Scientist: The target is a metal-dependent hydrolase from a Saprospiraceae bacterium: MIDNLRYPIGKWAAPQNFSPEIIDAWISDIGSCPYSLEALISGLNEEQLGWKYRPGGWTIRQICHHLADSHMNAYIRHKLTMTEELPTINPYKEELWAVMADVNEVSMKEAVQLLKLIHHRWTIYLKSLLFVELQRAYFHPEKQKRITMEESIGMYSWHCRHHLGHIELAIRSQIIK

The starting antibody Fv is: VH: QVQLVQSGAEVKKPGSSVKVSCKASGGSISRDLISWVRQAPGQGLEWMGWIVLYDGRANYAQKFQGRVIITADESSNTAYMELNSLKSEDTAVYYCAKDMWGKVTDSPPSYDGEEDIWGQGTMVTVSS VL: DIVLTQTPLSLPVSLGDQASISCRSSQSLLHGNGNTYLHWYLQKPGQSPKLLIYKVSNRASGVPDRFSGSGSGTDFTLKISRVEAEDLGVYFCSQVDRWGIETFGAGTKLELK

Co-folded model of the target and the binder:
């Protein structure tokens, strides 16, 4: 059984068919994510940023920085997919990144500002891609799988909504306190 | 090198359906976008939709949504266009064409002049 | 939807004339990737359309250099420097958007006076 705390909107599953409408909706989700994040966290103090969405889970602070880390990587992967033939992406150890010094020392305002700039460049780029370019793929060595641009866009739309869901859980429940 | 050969002319009654085939020879069209375009007598060209044979993915012009079904059989290198609920204004020559813009590939994009390949056209006449 | 407006709809010429055909788009055709997918076709009587010019100004294989295309944004032009008998027929402009959705102009009939 999938833990509703770990997967508040369920696991990512690629649809059978991709339509222009669904891909545009996913790019819109990506575009709105930094603003939805800002709305959720702008009134929180440092104690509240330490709230977790589950026992052993990340704090709100860690989730915000993770979004920036993850989406910088995604932006780079998406660019390399257009310039390289089936590039093998470099996975990163997100749990190790989540405890580095910048997570604690960079303010939430700065983290949101960074995320806004990344997502602005990222969504402009994604909107420029033709249907045939959206069929290009990168290779994920841990998954041993080709991932097309359009599948990756859907996965990162889900990733945005997934972690916004974690922040909402941490705020609503105050379970860990 | 690639040729698109379409099925023969058809005469249909209003309210019926027609299914036109488009078979490629001389090379695979598996990863190409194959478009369907029609031309009523003395009129201009009207895009209906496209399909990629590889995965059967199709896209339709809004005007034909709900009436047209574009399908493919990759193993026979053939695309099909079915138009339902025929009306007299559907009388036209129906073309399939290899979209020079649209080839699915893992390579970086090339926008060199690609082949422009059209089928010979299929006349569909709708009369009572 | 993008609308392409061709002018004139009929263009009577004498052989050897220069001809010019306009295609105007209801919105900019400049794509986010820097390209413009505006194409020109010639359809001779009883034949399928054939590609003449792709991406505004590139001649398709086998197309004589008397054909040239130009334009940007919303305004595009096809020129024939000296019309020959084999150039008679109907000229269509087309555009293809990011999803492969294509629209055509109404056509311009190039015919002898």
């Amino acid at each position: 059984m999938i833990d509703n705390l770990r997967y508040p909107i369920g696991k990512w599953a690629a649809p059978q068919n991709f339509s222009p409408e669904i891909i545009d909706a996913w790019i819109s989700d990506i575009g709105s994510c930094p603003y939805s994040l800002e709305a959720l966290i702008s009134g929180l103090n440092e104690e509240q940023l330490g709230w977790k969405y589950r026992p052993g889970g990340w704090t709100i602070r860690q989730i915000c920085h993770h979004l920036a880390d993850s989406h910088m990587n995604a932006y780079i992967r998406h660019k390399l997919t257009m310039t390289e033939e089936l590039p093998t992406i470099n996975p990163y150890k997100e749990e190790l990144w989540a405890v580095m010094a910048d997570v604690n020392e960079v303010s939430m305002k700065e983290a949101v500002q960074l995320l806004k700039l990344i997502h602005h460049r990222w969504t402009i780029y994604l909107k420029s891609l033709l249907f045939v370019e959206l069929q290009r793929a990168y290779f994920h060595p841990e998954k041993q799988k080709r991932i097309t641009m359009e599948e990756s866009i859907g996965m990162y739309s889900w990733h945005c909504r997934h972690h916004l869901g974690h922040i909402e859980l941490a705020i609503r429940s105050q379970i860990i306190k | 090198q690639v040729q698109l050969v379409q099925s023969g002319a058809e005469v249909k009654k209003p309210g019926s359906s027609v299914k036109v085939s488009c078979k490629a020879s001389g090379g695979s069209i598996s990863r190409d976008l194959i478009s369907w375009v029609r031309q009523a007598p003395g009129q201009g060209l009207e895009w209906m939709g496209w399909i990629v044979l590889y995965d059967g993915r199709a896209n339709y012009a809004q005007k034909f949504q709900g009436r047209v079904i574009i399908t493919a059989d990759e193993s026979s290198n053939t695309a099909y266009m079915e138009l339902n609920s025929l009306k007299s204004e559907d009388t036209a020559v129906y073309y399939c064409a290899k979209d020079m813009w649209g080839k699915v590939t893992d390579s970086p994009p090339s926008y060199d002049g690609e082949e422009d390949i059209w089928g010979q056209g299929t006349m569909v006449t709708v009369s009572s | 939807d993008i609308v392409l407006t061709q002018t004139p709809l009929s263009l009577p010429v004498s052989l050897g004339d220069q001809a010019s055909i306009s295609c105007r788009s209801s919105q900019s055709l400049l794509h986010g990737n820097g390209n413009t997918y505006l194409h020109w076709y010639l359809q001779k009587p009883g034949q399928s359309p054939k590609l003449l010019i792709y991406k505004v100004s590139n001649r398709a294989s086998g197309v004589p250099d008397r054909f040239s295309g130009s334009g940007s944004g919303t305004d595009f032009t096809l020129k024939i420097s000296r019309v020959e008998a084999e150039d008679l027929g109907v000229y269509f402009c087309s555009q293809v958007d990011r999803w492969g959705i294509e629209t055509f102009g109404a056509g311009t009939k190039l015919e002898l006076k």

Where does it sit?

Colleague: Around target Phe131, which meets H:Leu33, H:Trp50 and H:Arg57. CDR-H3 reaches Arg136 and Arg146, while CDR-L3 lies against the helix carrying Pro20, Ile23 and Asp24. H: and L: mark the antibody's chains, each numbered sequentially; unprefixed residues are the target's. All structures and binding outcomes here are model predictions, not measurements.

Scientist: Take H:L33M/L:R98F. H:Leu33 rests on Phe131, while L:Arg98 pairs with Asp24 and hydrogen-bonds to the backbone of Leu126, Lys127 and Leu129. What happens?

Colleague: It is predicted to weaken binding sharply, with no reliable pose. Phenylalanine cannot supply arginine's charge or side-chain hydrogen bonds, though the methionine may also matter.

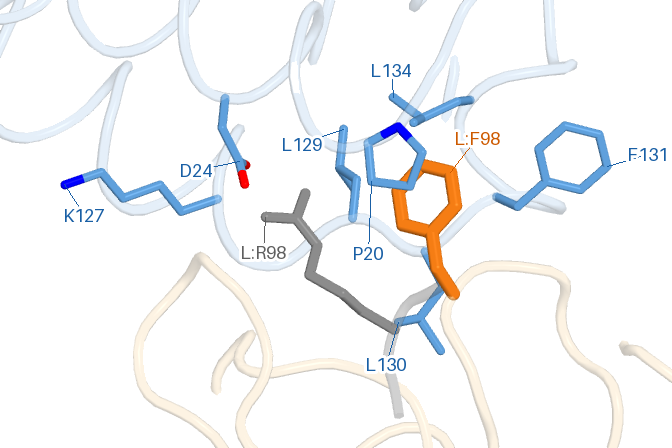
L:R98F near target Asp24, Lys127 and Phe131, with the old side chain gray, the new one orange and target residues blue. Only one of the repeated predictions is pictured each time, with dashes for its possible hydrogen bonds; the discussion ignores those that don't recur across predictions.

Scientist: And H:D55N/H:Y111P/H:G113D? Only H:Tyr111 reaches the target, grazing Leu130 and Glu133.

Colleague: That candidate ranks lower. The antibody shifts, gaining a salt bridge from H:Arg31 to Glu85 but losing H:Leu33's contact with Phe131 and H:Asp106's bond to Arg136. Adding proline and removing glycine may reshape CDR-H3.

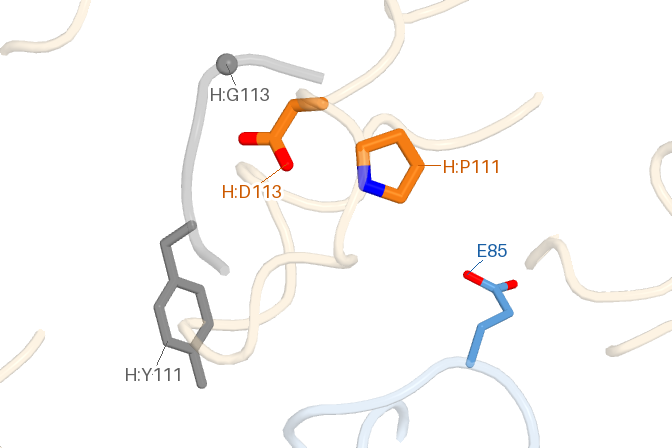
H:Y111P/H:G113D near target Glu85, with the old binder laid onto the new pose.

Scientist: What about H:S107K/L:G100N/L:E102K? H:Ser107 has a backbone hydrogen bond to Arg136; the other two make no stable contact.

Colleague: This is predicted to strengthen binding and becomes the template, the design that further mutations build on. H:Lys107 keeps the bond and lies against Glu85, L:Asn100 brushes Phe131 and Val132, and L:Lys102 stays clear. A positive charge plausibly suits the acidic loop around Glu85, but no mutation is isolated.

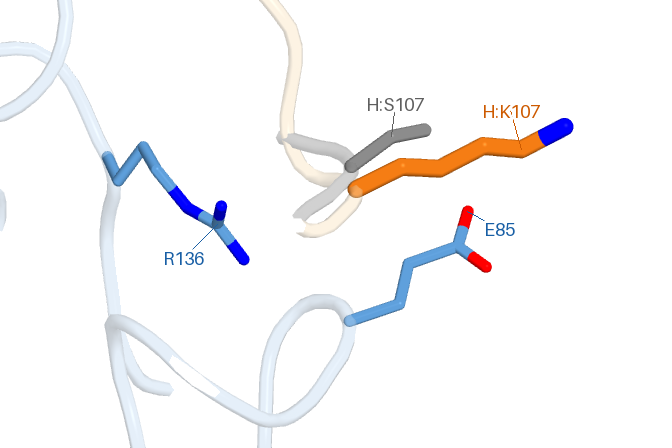
H:S107K beside target Glu85 and Arg136.

Scientist: How does H:D106S/H:K107P fare? Both old residues bond to Arg136 through backbone, H:Asp106 pairs with Arg146, and H:Lys107 meets Glu85.

Colleague: It ranks far lower. Serine and proline merely skim Glu85. Losing the salt bridge and both hydrogen bonds probably unmoors this part of the loop.

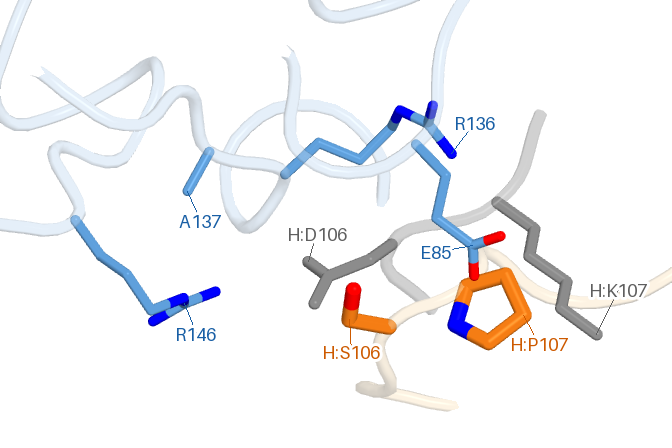
H:D106S/H:K107P near target Glu85, Arg136 and Arg146.

Scientist: Consider H:P108F/L:R98W/L:W99L. H:Pro108 now sits against Thr83 and Glu84, L:Arg98 holds Asp24, and L:Trp99 covers Pro20, Ile23, Phe131 and Leu134.

Colleague: The set is predicted to be strongly deleterious, and the complex is too uncertain to read. Leucine would cover less of that hydrophobic patch, and tryptophan cannot pair with Asp24.

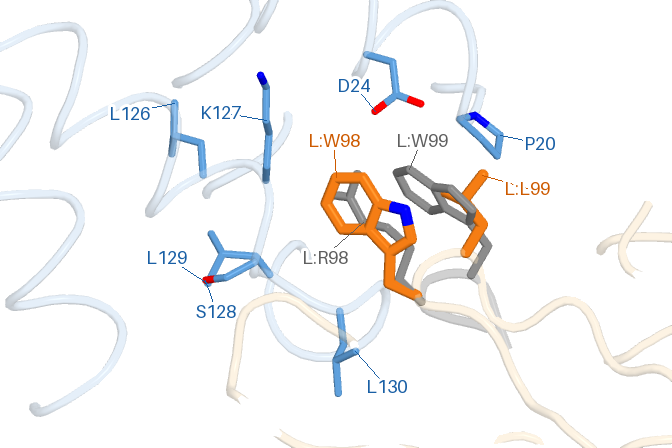
L:R98W/L:W99L laid onto the template's pose, near target Pro20, Asp24 and Lys127.

Scientist: And H:D55N/H:K107D/H:P108G? H:Asp55 has no lasting contact; the other two line the stretch from Thr83 to Glu85.

Colleague: Binding is predicted to weaken greatly, and no dependable pose emerges. Aspartate may repel Glu84 and Glu85, while glycine could loosen the loop.

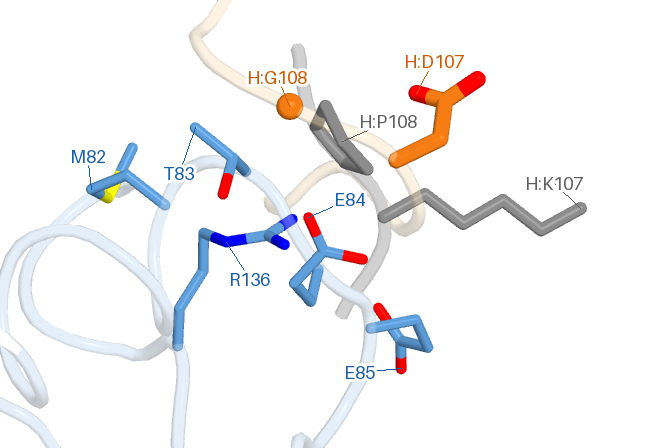
H:K107D/H:P108G near target Glu84, Glu85 and Arg136.

Scientist: What of H:V104T/H:P108T/L:R98Y? The valine touches Gln135, the proline Thr83 and Glu84, and the arginine Asp24 and nearby backbone.

Colleague: It falls far below the template, without a trustworthy pose. Tyrosine can donate a hydrogen bond but lacks the positive charge, which may be the problem, although either threonine could contribute.

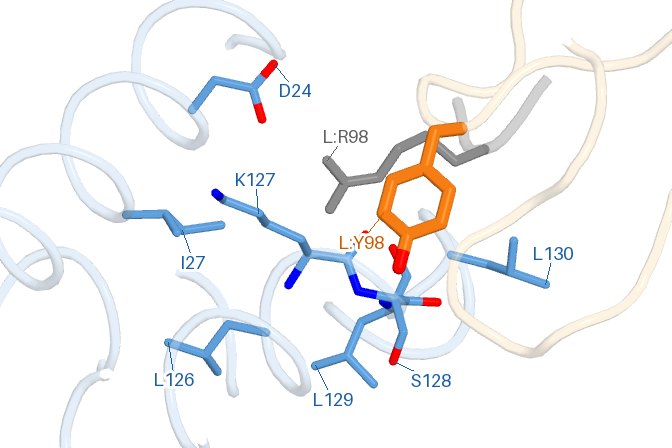
L:R98Y laid onto the template's pose, near target Asp24, Leu126 and Lys127.

Scientist: Next is H:L33A/L:G32D. H:Leu33 leans on Phe131 and Val132, and L:Gly32 just reaches Ser128.

Colleague: The pair is predicted to be highly deleterious, leaving the placement uncertain. Alanine would remove hydrophobic cover from Phe131, and aspartate may crowd the surface near Ser128.

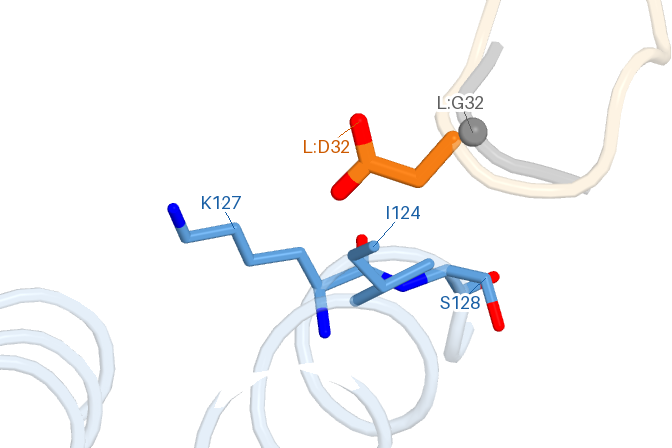
L:G32D laid onto the template's pose, near target Ile124, Lys127 and Ser128.

Scientist: How about L:Y37G/L:R98K? Both old side chains touch Leu130, and the arginine also has its salt bridge and hydrogen bonds.

Colleague: That is predicted to be about neutral, so the template stays. Glycine gives up Leu130. Lysine loses the Asp24 bridge but keeps contact with Leu130 and bonds to the backbone of Lys127 and Phe131. A long, positive side chain may be enough here, and the tyrosine looks dispensable in this combination.

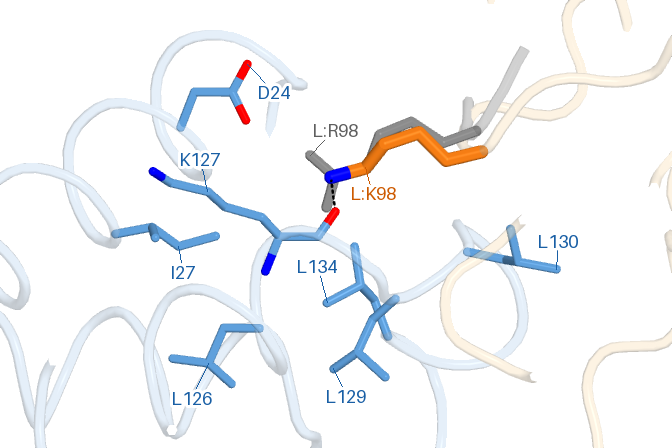
L:R98K near target Asp24, Lys127 and Leu130.

Scientist: And L:R98V/L:N100D? The arginine spans Asp24 and the Leu126 to Phe131 stretch; the asparagine grazes Phe131 and Val132.

Colleague: This candidate ranks much lower, with no convincing pose. Valine is short and uncharged, and aspartate adds negative charge beside hydrophobic residues; either could hurt.

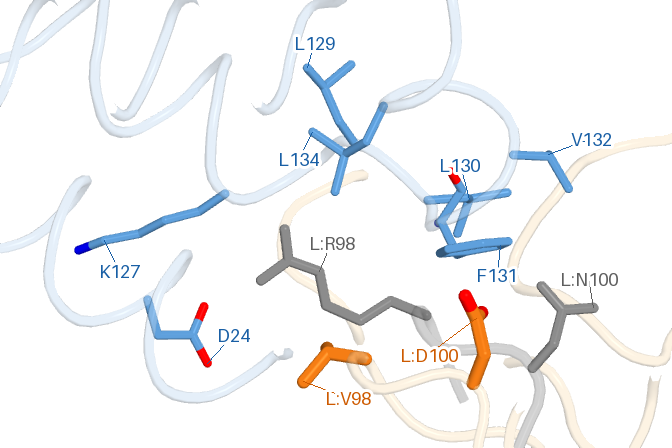
L:R98V/L:N100D laid onto the template's pose, near target Asp24, Phe131 and Val132.

Scientist: Then H:P109Q/L:R98N/L:W99I? H:Pro109 lightly touches Met82, Glu133 and Arg136, while the CDR-L3 pair contacts Asp24 and the Pro20 patch.

Colleague: A large loss of binding is predicted, and the pose is unresolved. Asparagine probably lacks the reach and charge, and isoleucine the broad surface of tryptophan.

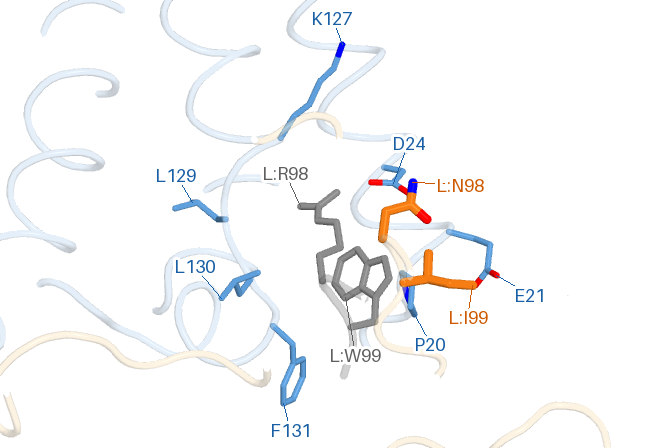
L:R98N/L:W99I laid onto the template's pose, near target Pro20, Asp24 and Phe131.

Scientist: What does H:K107P/H:D112T/L:L29V do? Only the lysine has steady contacts, with Glu85 and Arg136.

Colleague: It ranks lower. Proline still meets Glu85, but the Arg136 hydrogen bond disappears, as does H:Asp106's bridge to Arg146. Proline has no amide hydrogen and restricts the backbone, which may displace its neighbor.

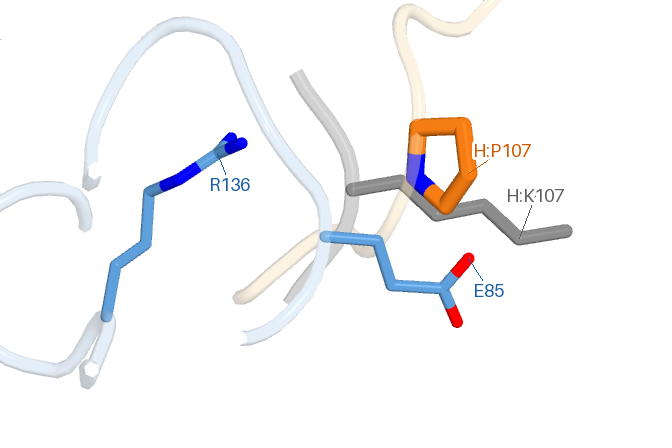
H:K107P beside target Glu85 and Arg136.

Scientist: Take L:N33H/L:V96I. The asparagine skims Ser128 and Leu130, and the valine has no stable partner.

Colleague: These mutations are predicted to be beneficial and join the template. L:His33 settles against Met82 and hydrogen-bonds to Tyr125 and Glu133, while L:Ile96 brushes Leu130. L:Asn100 gains bonds to the backbone of Phe131 and Val132, though L:Arg98 loses those to Leu126 and Leu129. The larger, polar imidazole ring likely reaches partners that asparagine misses.

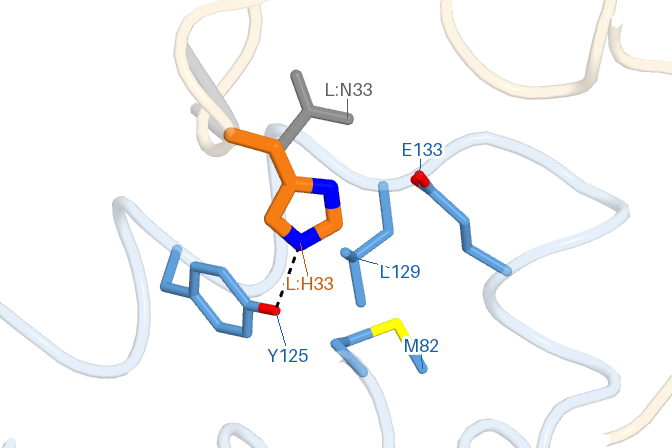
L:N33H near target Met82, Tyr125 and Glu133, with the old binder laid onto the new pose.

Scientist: And H:T105A/L:R98N? H:Thr105 grazes Arg136; L:Arg98 now holds Asp24 and Lys127.

Colleague: It is predicted to weaken binding severely, with no credible pose. Since the threonine makes so little contact, losing the arginine is the likelier cause.

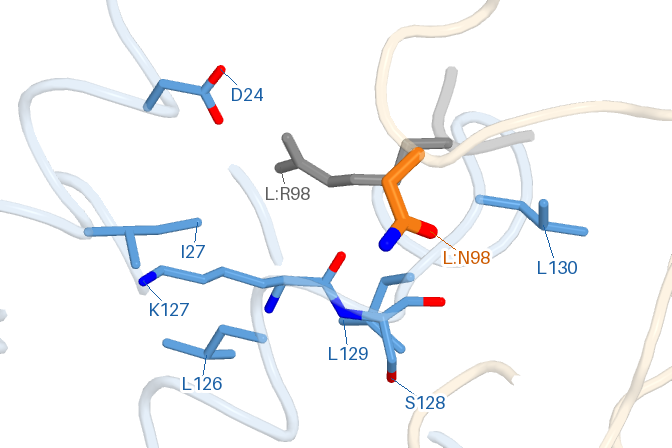
L:R98N laid onto the template's pose, near target Asp24, Ile27 and Lys127.

Scientist: What about H:M100L/L:D97G? The methionine makes no steady contact, and the aspartate only brushes Leu130.

Colleague: This candidate ranks higher and becomes the template. Neither position gains a contact, and L:Trp99 loses Phe131, so the contacts don't explain it. An effect on loop shape is possible.

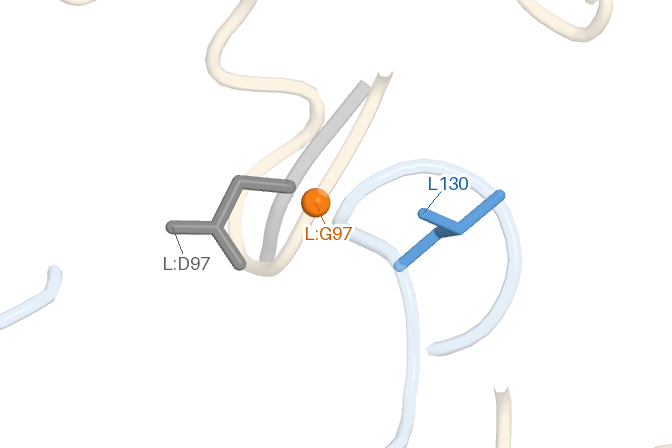
L:D97G beside target Leu130.

Scientist: How does L:H33N/L:N100G compare? The histidine engages Met82, Tyr125 and Glu133, and the asparagine bonds to Phe131 and Val132.

Colleague: Reverting both is predicted to be strongly deleterious. L:Asn33 only skims the surface and L:Gly100 loses contact, although H:Trp101 gains packing on Leu130, Phe131 and Val132. The lost hydrogen bonds probably matter, but their shares cannot be separated.

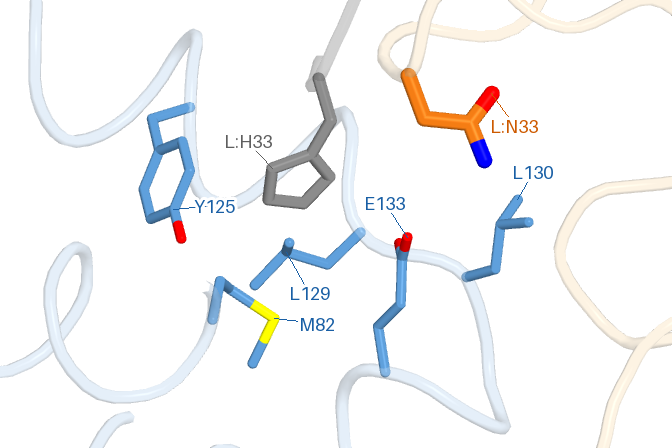
L:H33N near target Met82, Tyr125 and Glu133.

Scientist: And H:P109I/L:I96Y? The proline lightly meets Met82, Glu133 and Arg136, and the isoleucine Leu130.

Colleague: It ranks lower. H:Ile109 forms a backbone hydrogen bond with Met82 and L:Tyr96 presses against Leu130, but H:Lys107 leaves Glu85. Perhaps the proline helps position CDR-H3, and the new contacts don't make up for it.

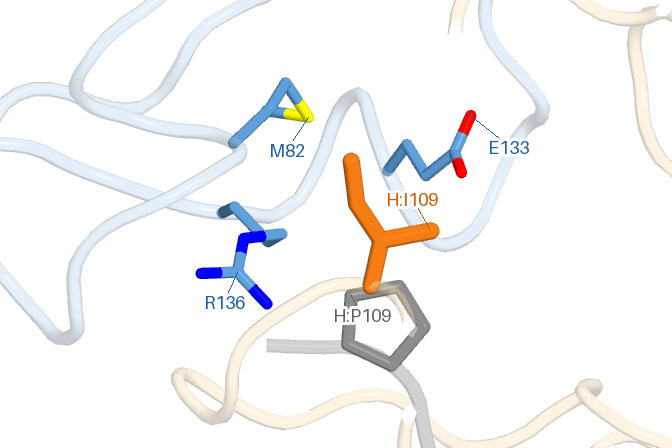
H:P109I near target Met82, Glu133 and Arg136.

Scientist: Which design is best overall?

Colleague: The template carrying H:M100L/H:S107K/L:N33H/L:V96I/L:D97G/L:G100N/L:E102K. It ranks far above the start, and its predicted interface is confident: VH: QVQLVQSGAEVKKPGSSVKVSCKASGGSISRDLISWVRQAPGQGLEWMGWIVLYDGRANYAQKFQGRVIITADESSNTAYMELNSLKSEDTAVYYCAKDLWGKVTDKPPSYDGEEDIWGQGTMVTVSS VL: DIVLTQTPLSLPVSLGDQASISCRSSQSLLHGHGNTYLHWYLQKPGQSPKLLIYKVSNRASGVPDRFSGSGSGTDFTLKISRVEAEDLGVYFCSQIGRWNIKTFGAGTKLELK

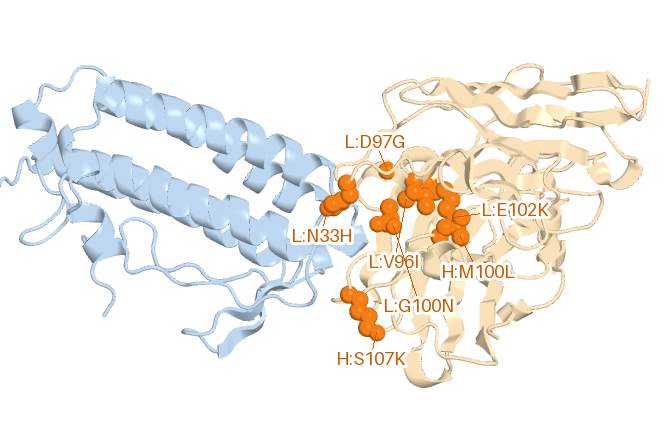
The whole final complex, target pale blue and binder pale orange, with side chains that differ from the start as orange spheres.

Scientist: So what does this target want from a binder?

Colleague: The predictions favor hydrophobic cover for Phe131, from H:Leu33, H:Trp50 and H:Val52, and a broad aromatic at L:99 over Pro20, Ile23 and Leu134. They favor a long, positive side chain at L:98 near Asp24 and Lys127, histidine at L:33 for Tyr125 and Glu133, and asparagine at L:100 for the backbone of Phe131 and Val132. Complementary charges complete the site: H:Asp106 with Arg146, H:Lys107 beside Glu85, and H:Arg57, never varied, with Glu150.

They argue against uncharged residues at L:98, proline or aspartate at H:107, shrinking H:Leu33 or L:Trp99, and replacing H:Pro108 or H:Pro109. Every candidate combines mutations, so these preferences for individual positions remain inferences.